# Designing a minibinder against ribosomal protein bL9

The target was large ribosomal subunit protein bL9 from unclassified Planctomycetota.

Target sequence: MQVLLKQDVRDLGKRGEVVEVAPGYGRNYLVPRGVAVAVNPANVRQLAQERRRLEAAEAKRRASLTEVAQALAKTSVTIQARANEEGHLFGSVGPAEISTALKEEEFDIGPTMVVLEKPIKELGVFEVVIRLDPEVTSALKVWVVGE

Starting binder sequence: SEKEELWEELFAILGETIKELMKKAKNERERKLVRKFEGIYEVLEFVVYRYGDKYDPKDALKHVRKDLRRAYERRGIKGVVEEAEDLISKLLSQ

Predicted complex (target, then binder):
């Protein structure tokens, strides 16, 4: 049977997708729990409208994230850290420190959104990738300065 | 050397600018901006101390006074700090 997913379901599909499922799985699990809606001739027009609404909401969300990404690209953050005379940090600067600095600049960016392969261990200027979602990223300029 | 003199001149201009902006800052927001400029300036000093021969200040020196003055006229302290950041970022990206 065909169903429209009302939310993401692992190994089945994403919110707003029409997928084929075993009739028992659809009727006895997905539909009763509100996870999906059965697709049939009687409701296909109503479901097409719902799909368009879900798609429009997703497009609006992605456009909003793109605006944040553009603002981040024009922004820089400064992080104070202790370093020796050679500019090597006694600790390091990682995603948590960068997230905190971004929140002080009124960007609600969590540590999991900060793509940093290795902690920063020296003074300088660094370009750090911020991943707002799988398709929306930005480059952030991070200054690590001495105390 | 000739390059050392150019760096000294650039640092003098930036240092003077920081001092003047600190005198002009009227609230905590503006003081925070000037402290950001100070931090960026200290990074430049550190990098030039270690890697000065890698970078060339000549083009920045030609325009720095004019660019900072114009930035102040247009957007005040915030403008100068952003202009200085751009200048220093370009220097360090050579």
């Amino acid at each position: 049977m065909q169903v429209l997913l009302k939310q993401d379901v692992r190994d089945l599909g994403k919110r707003g997708e029409v997928v084929e499922v075993a009739p028992g799985y659809g009727r006895n699990y997905l539909v009763p729990r509100g996870v999906a809606v059965a697709v049939n001739p009687a409701n296909v027009r109503q479901l097409a409208q719902e799909r368009r609404r879900l798609e429009a909401a997703e497009a609006k969300r992605r456009a909003s994230l793109t605006e944040v990404a553009q603002a981040l690209a024009k922004t820089s953050v400064t992080i104070q850290a202790r370093a020796n005379e050679e500019g090597h940090l006694f600790g390091s600067v990682g995603p948590a420190e960068i997230s905190t600095a971004l929140k002080e600049e009124e960007f609600d960016i969590g540590p999991t959104m900060v793509v940093l392969e290795k902690p920063i261990k020296e003074l300088g200027v660094f370009e750090v990738v911020i991943r707002l979602d799988p398709e929306v990223t930005s480059a952030l300029k991070v200054w690590v300065v001495g105390e | 050397s000739e390059k050392e003199e150019l760096w000294e001149e650039l640092f003098a201009i930036l240092g003077e600018t920081i001092k003047e902006l600190m005198k002009k800052a009227k609230n905590e927001r503006e003081r925070k901006l000037v402290r950001k400029f100070e931090g960026i300036y200290e990074v430049l000093e550190f990098v030039v101390y270690r890697y000065g021969d890698k970078y060339d200040p000549k083009d920045a020196l030609k325009h720095v006074r004019k660019d900072l003055r114009r930035a102040y006229e247009r957007r005040g302290i915030k403008g100068v700090v952003e202009e200085a950041e751009d200048l220093i970022s370009k220097l360090l990206s050579q």

All structures and binding outcomes here came from computer predictions, and none was measured.

## Around the target's Trp143

With phenylalanine in place of Ile40 and aspartate in place of Glu85, the binder was predicted to bind more tightly. Phe40, on helix 2, lay against the target's Trp143 as isoleucine had. Asp85, on helix 4, kept the hydrogen bonds to the target's Ser76 and Trp143 and added a salt bridge to its Lys141, as did the binder's Asp86. The binder's Lys36 also left the target's Ser76 for its Glu105. The new charge pairs may have helped, though neither change was tested alone. This design became the baseline, the best so far.

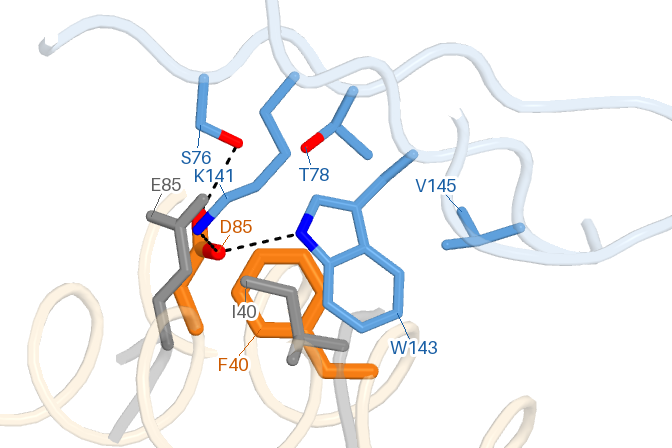
Phenylalanine in place of Ile40 and aspartate in place of Glu85, with old side chains gray, new ones orange and the target's Ser76, Thr78, Lys141 and Trp143 blue. Here and below, any dashes link polar atoms that lie close in one sampled model; only those that persist from model to model count as bonds in the text.

Introduced into the baseline, tryptophan in place of Phe40 and isoleucine in place of Leu87 produced a predicted gain in binding. Trp40 stayed against the target's Trp143 and added a hydrogen bond to its Thr78, which a phenyl ring, lacking the indole NH, could not supply. That bond was the likelier explanation, since binder position 87 had no lasting target contact before or after. Both changes were carried forward.

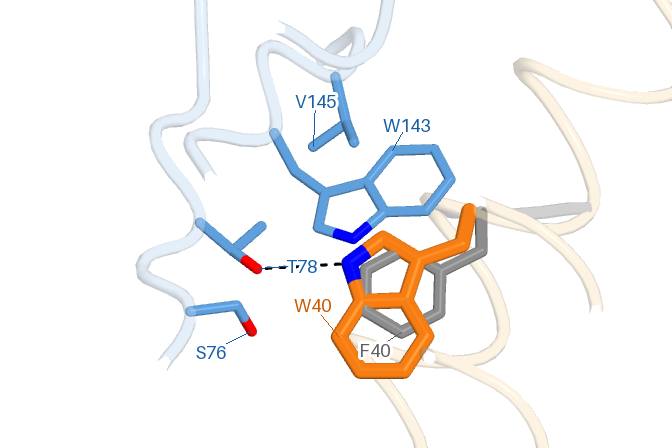
Tryptophan in place of Phe40, near the target's Thr78 and Trp143.

Next to the baseline, the design with isoleucine in place of Trp40 and leucine in place of Val47 was predicted to bind about equally well. Ile40 still met the target's Trp143 but lost the bond to its Thr78, and the binder's Lys36 swung from the target's Glu105 back to Ser76. Leu47 just reached the target's Gly124. Gains and losses may have cancelled, and the baseline stayed.

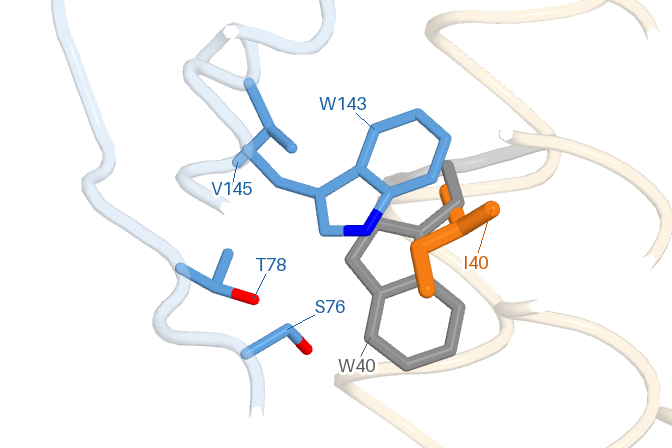
Isoleucine in place of Trp40, near the target's Ser76, Thr78 and Trp143.

## Along the binder's helix 2

Methionine in place of Val47, with glutamate in place of Asp59, left the design a stronger binder in the prediction. Valine had made no steady contact, whereas the longer, flexible methionine brushed the target's Leu123 and Gly124. Position 59, on helix 3, stayed out of the interface. So light a touch explained little, but this design became the baseline.

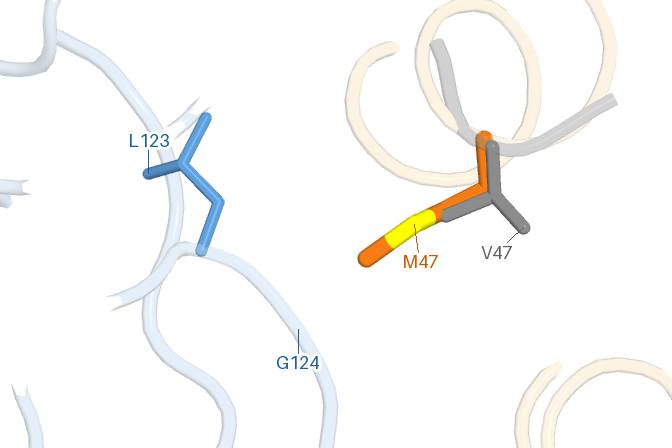
Methionine in place of Val47, beside the target's Leu123 and Gly124.

Once threonine stood in place of Lys36 and histidine in place of Phe46, the modelled grip was looser than the baseline's. Thr36 still touched the target's Thr78 but had no charge to pair with its Glu105. His46 kept phenylalanine's contacts with the target's Glu86 and Gly87 and added a hydrogen bond to the Glu86 backbone, which apparently did not make up for the lost salt bridge or the more polar ring. Neither change was kept.

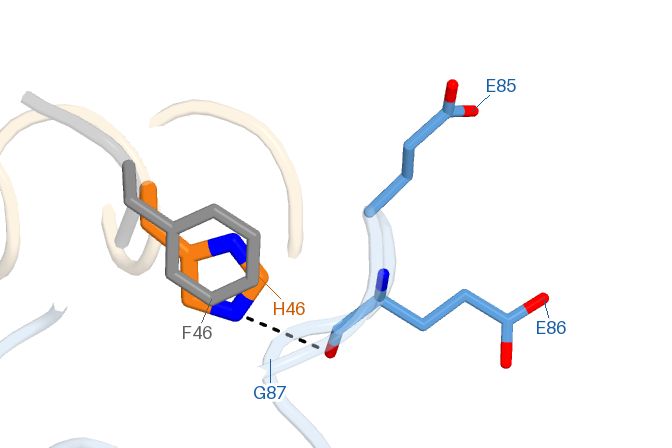
Histidine in place of Phe46, beside the target's Glu85, Glu86 and Gly87.

Next came isoleucine in place of Trp40 and tryptophan in place of Val43. Relative to the baseline, predicted affinity fell sharply, and no reliable binding arrangement emerged. Val43 had nestled against the target's Gly124, Trp143 and Val145, where an indole probably had no room. Because Ile40 had been tolerated earlier, suspicion fell mainly on Trp43.

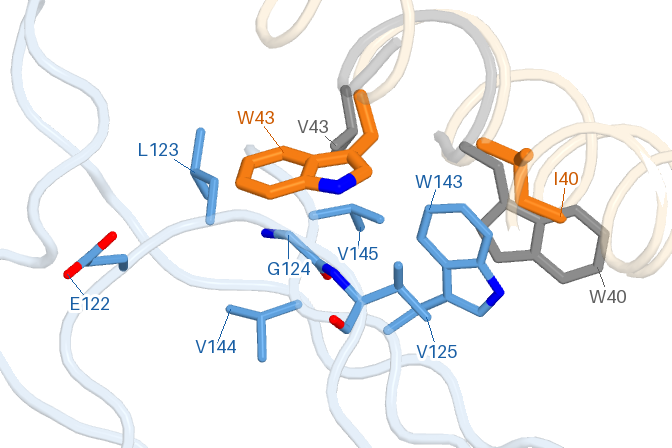
Tryptophan in place of Val43 and isoleucine in place of Trp40, laid onto the earlier pose near the target's Gly124, Trp143 and Val145.

## Helix 4 and the facing strands

With aspartate in place of Ser89 and alanine in place of Leu92, the binder was predicted to bind far less tightly, and could not be placed with confidence. Ser89 had hydrogen-bonded to the target's Lys141 and, like Leu92, rested on its Val125 and Trp143. Aspartate might have been expected to suit the lysine, but it probably pushed a charge against nonpolar surface, while alanine removed much of leucine's cover.

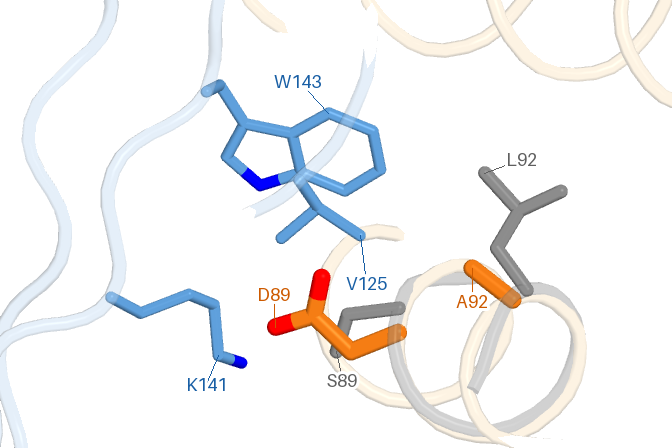
Aspartate in place of Ser89 and alanine in place of Leu92, laid onto the earlier pose by the target's Val125, Lys141 and Trp143.

Introduced into the baseline, arginine in place of Tyr51 and asparagine in place of Ile88 produced a predicted loss in binding. Arg51 reached the backbone of the target's Leu123 with a hydrogen bond, where tyrosine had held no steady contact. Asn88 still touched the target's Trp143, but the binder's Asp85 lost its hydrogen bond to that ring. A polar amide was plausibly a poorer partner for the indole than isoleucine.

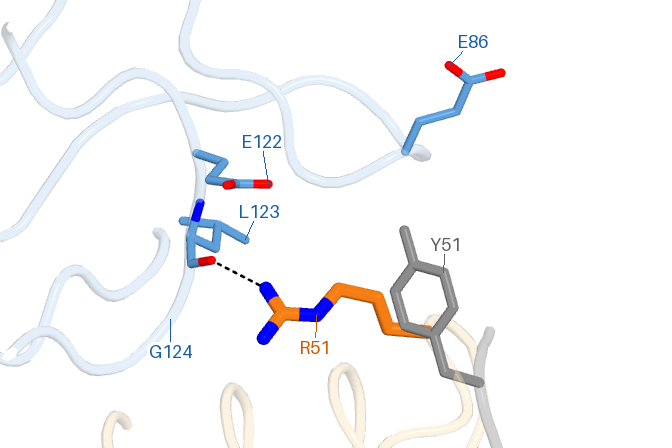
Arginine in place of Tyr51, near the target's Glu122, Leu123 and Gly124.

Next to the baseline, the design with lysine in place of Gly39 and proline in place of Asp85 bound far worse in the prediction, with no trustworthy pose. Proline could not reproduce aspartate's polar links to the target's Ser76, Trp143 and Lys141, and it tends to disrupt helices. Gly39 had grazed the target's Val145, so lysine may also have been crowded.

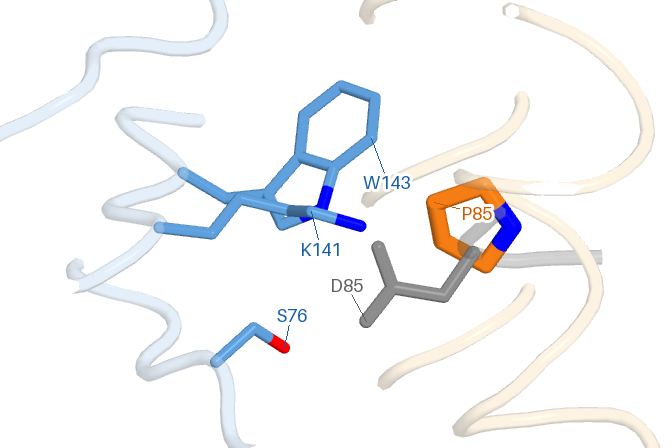
Proline in place of Asp85, laid onto the earlier pose by the target's Ser76, Lys141 and Trp143.

## The flanks of the Trp143 patch

Isoleucine in place of Lys36, with phenylalanine in place of Met47, left a much weaker predicted binder whose position on the target was uncertain. Isoleucine could not form the salt bridge to the target's Glu105, and a rigid ring may have fitted badly where methionine had skimmed its Leu123 and Gly124.

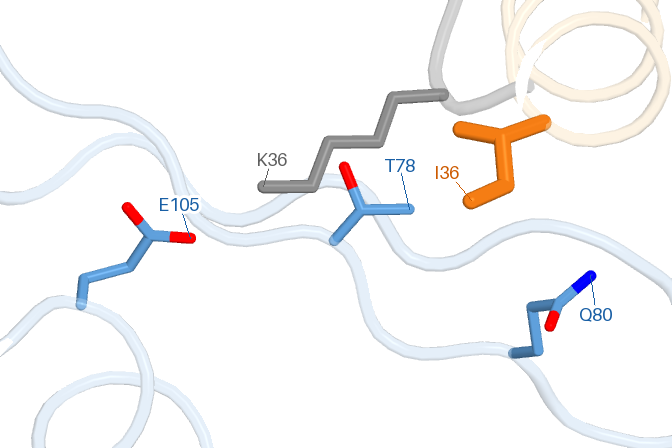
Isoleucine in place of Lys36, near the target's Thr78, Gln80 and Glu105.

Once tryptophan stood in place of Tyr51 and valine in place of Ile88, the binder was expected to grip more loosely than the baseline. Trp51, like tyrosine, found no lasting contact. Val88 remained on the target's Trp143 but, being a carbon smaller, presumably covered less of it. A salt bridge gained between the binder's Asp86 and the target's Lys141 did not rescue the design.

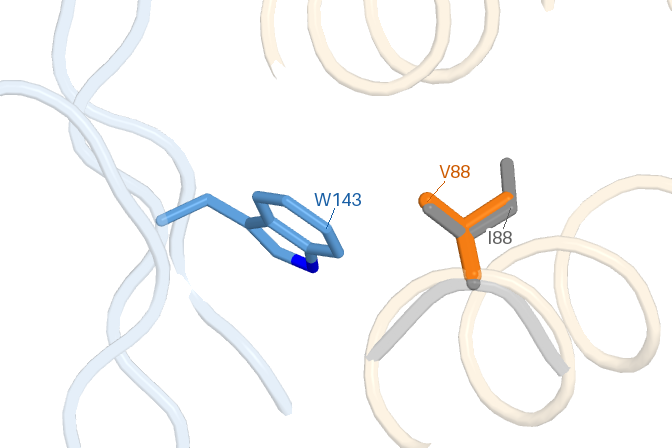
Valine in place of Ile88, against the target's Trp143.

Another design paired glutamine in place of Met47 with valine in place of Ile88. Its predicted affinity was below the baseline's. Gln47 grazed the target's Leu123 but no longer its Gly124, and the binder's Arg50 came off the target's Glu86. Val88 again touched the target's Trp143. Its presence in both this design and the previous one suggested, without proving, that isoleucine's extra bulk mattered.

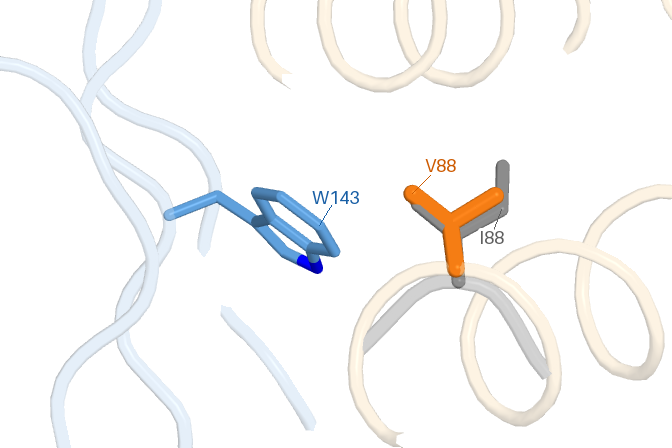
Valine in place of Ile88, with the target's Trp143 alongside.

With isoleucine in place of Trp40 and alanine in place of Ser89, the binder was predicted to bind less tightly. As before, Ile40 gave up the bond to the target's Thr78, and the binder's Lys36 moved from the target's Glu105 to Ser76. Ala89, lacking a hydroxyl, lost the hydrogen bond to the target's Lys141, along with the contact with its Val125. The earlier Ile40 design with Leu47 had held level, hinting that serine contributed, although the backgrounds differed.

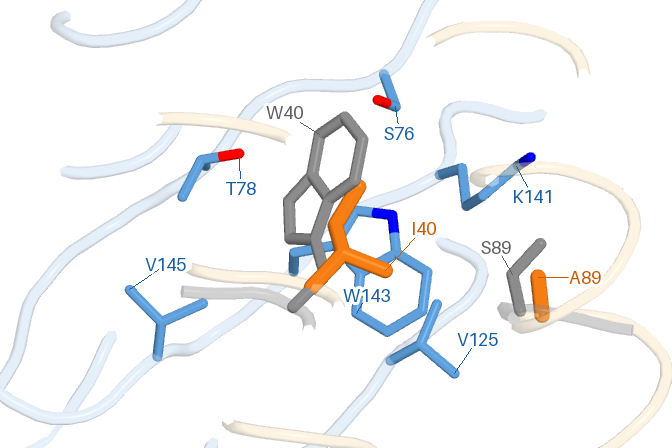
Alanine in place of Ser89 and isoleucine in place of Trp40, near the target's Thr78, Val125, Lys141 and Trp143.

## Thr78 and Glu105 on the target

Introduced into the baseline, leucine in place of Lys36 and phenylalanine in place of Trp40 produced a large predicted loss in binding. Leu36 still lay on the target's Thr78 and Phe40 on its Trp143, but the salt bridge to Glu105 and the hydrogen bond to Thr78 were gone. Nonpolar contact alone seemed insufficient here.

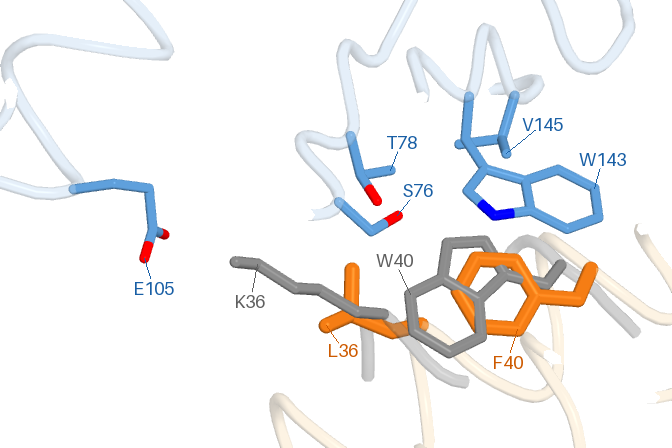
Phenylalanine in place of Trp40 and leucine in place of Lys36, near the target's Thr78, Glu105 and Trp143.

Next to the baseline, the design with asparagine in place of Lys36 and histidine in place of Arg50 was predicted to bind far worse, and yielded no dependable complex. Both changes shortened a long, positive side chain that had met a target glutamate: Glu105 for Lys36 and Glu86 for Arg50. Losing that reach and charge was a plausible cause.

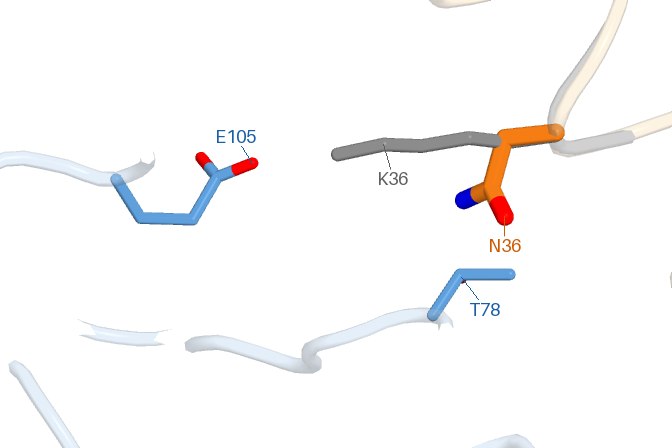
Asparagine in place of Lys36, laid onto the earlier pose near the target's Thr78 and Glu105.

## The target's Lys141 and its Glu86 loop

Tyrosine in place of Phe46, with valine in place of Ser89, left a far weaker binder in the prediction, with no convincing placement. Valine removed the hydroxyl that had bonded to the target's Lys141 and added a branch in a seemingly tight spot. Tyrosine added a hydroxyl to the ring that had rested on the target's Glu86 and Gly87. Their separate effects were unknown.

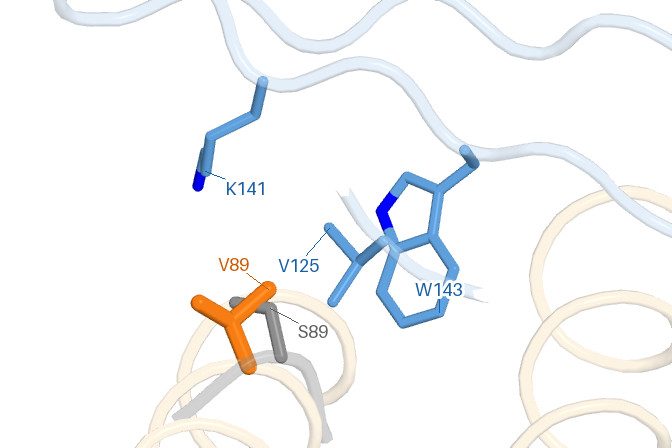
Valine in place of Ser89, by the target's Val125, Lys141 and Trp143.

Once alanine stood in place of Asp85 and tryptophan in place of Ser89, the modelled grip was far looser than the baseline's. Ala85 only grazed the target's Trp143 and lost all of aspartate's polar links. Trp89 extended to the target's Phe126 but made no hydrogen bond to its Lys141. The binder's Val43 and Leu92 both came off the target's Trp143, as if the bulky ring had wedged the surfaces apart.

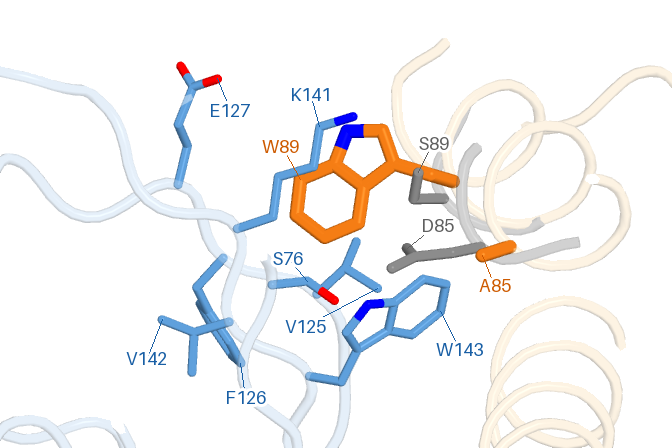
Tryptophan in place of Ser89 and alanine in place of Asp85, near the target's Ser76, Phe126, Lys141 and Trp143.

Then came leucine in place of Phe46 and phenylalanine in place of Ile88. Predicted affinity was greatly lowered relative to the baseline. Leu46 touched the target's Glu86 but no longer its Gly87. Phe88 still met the target's Trp143, yet the binder's Ser89 slipped off that ring and the neighbouring Val125, and its Lys36 lost the target's Glu105. The altered shapes may have shifted both helices.

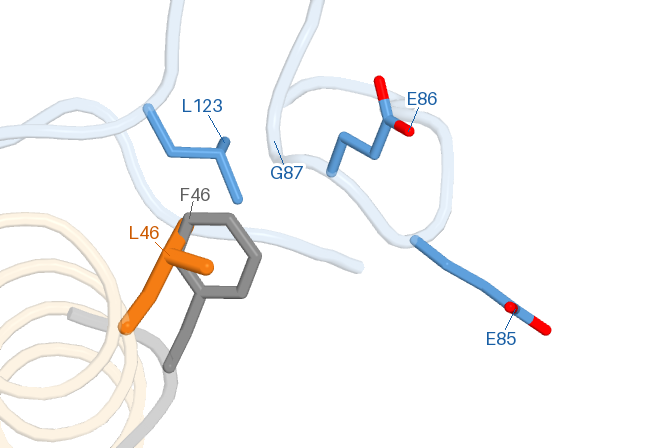
Leucine in place of Phe46, beside the target's Glu86 and Gly87.

## What this target wants from a binder

The best design was the baseline carrying Trp40, Met47, Glu59, Asp85 and Ile87. It was predicted to bind far better than the starting binder, with a confidently modelled interface.

Final sequence: SEKEELWEELFAILGETIKELMKKAKNERERKLVRKFEGWYEVLEFMVYRYGDKYDPKEALKHVRKDLRRAYERRGIKGVVEEADDIISKLLSQ

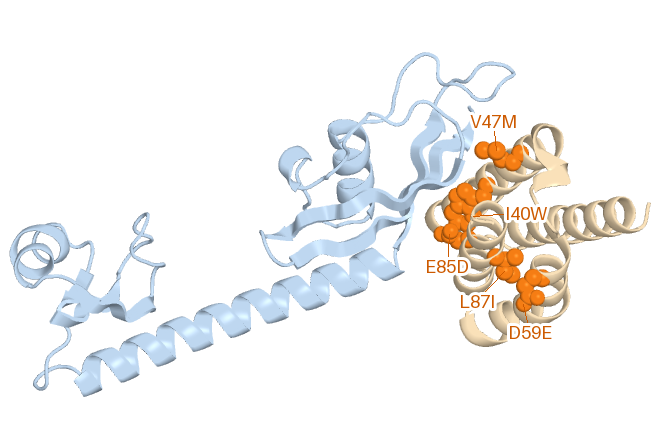
The final complex, with the target pale blue, the binder pale orange and the side chains that differ from the start as orange spheres.

Since changes came in pairs, the lessons for single positions remained inferences. The predictions favored surrounding the target's Trp143 with closely fitting side chains: the binder's Trp40, which also bonded to the target's Thr78, a compact Val43, and aliphatic Ile88 and Leu92. Around that core they favored Asp85 and a small, hydroxyl-bearing Ser89 facing the target's Lys141, and a long, positive Lys36 reaching its Glu105. Further along helix 2, they favored Phe46 and Arg50 against the target's Glu86 loop, with flexible Met47 near its Leu123.

The designs with weaker predicted binding suggested what to avoid: removing the charge at binder position 36 or 85, adding bulk at 43 or 89, shrinking Leu92, and replacing Phe46 or Ile88. An extra hydrogen bond or contact was no guarantee of a predicted gain when these residues were disturbed.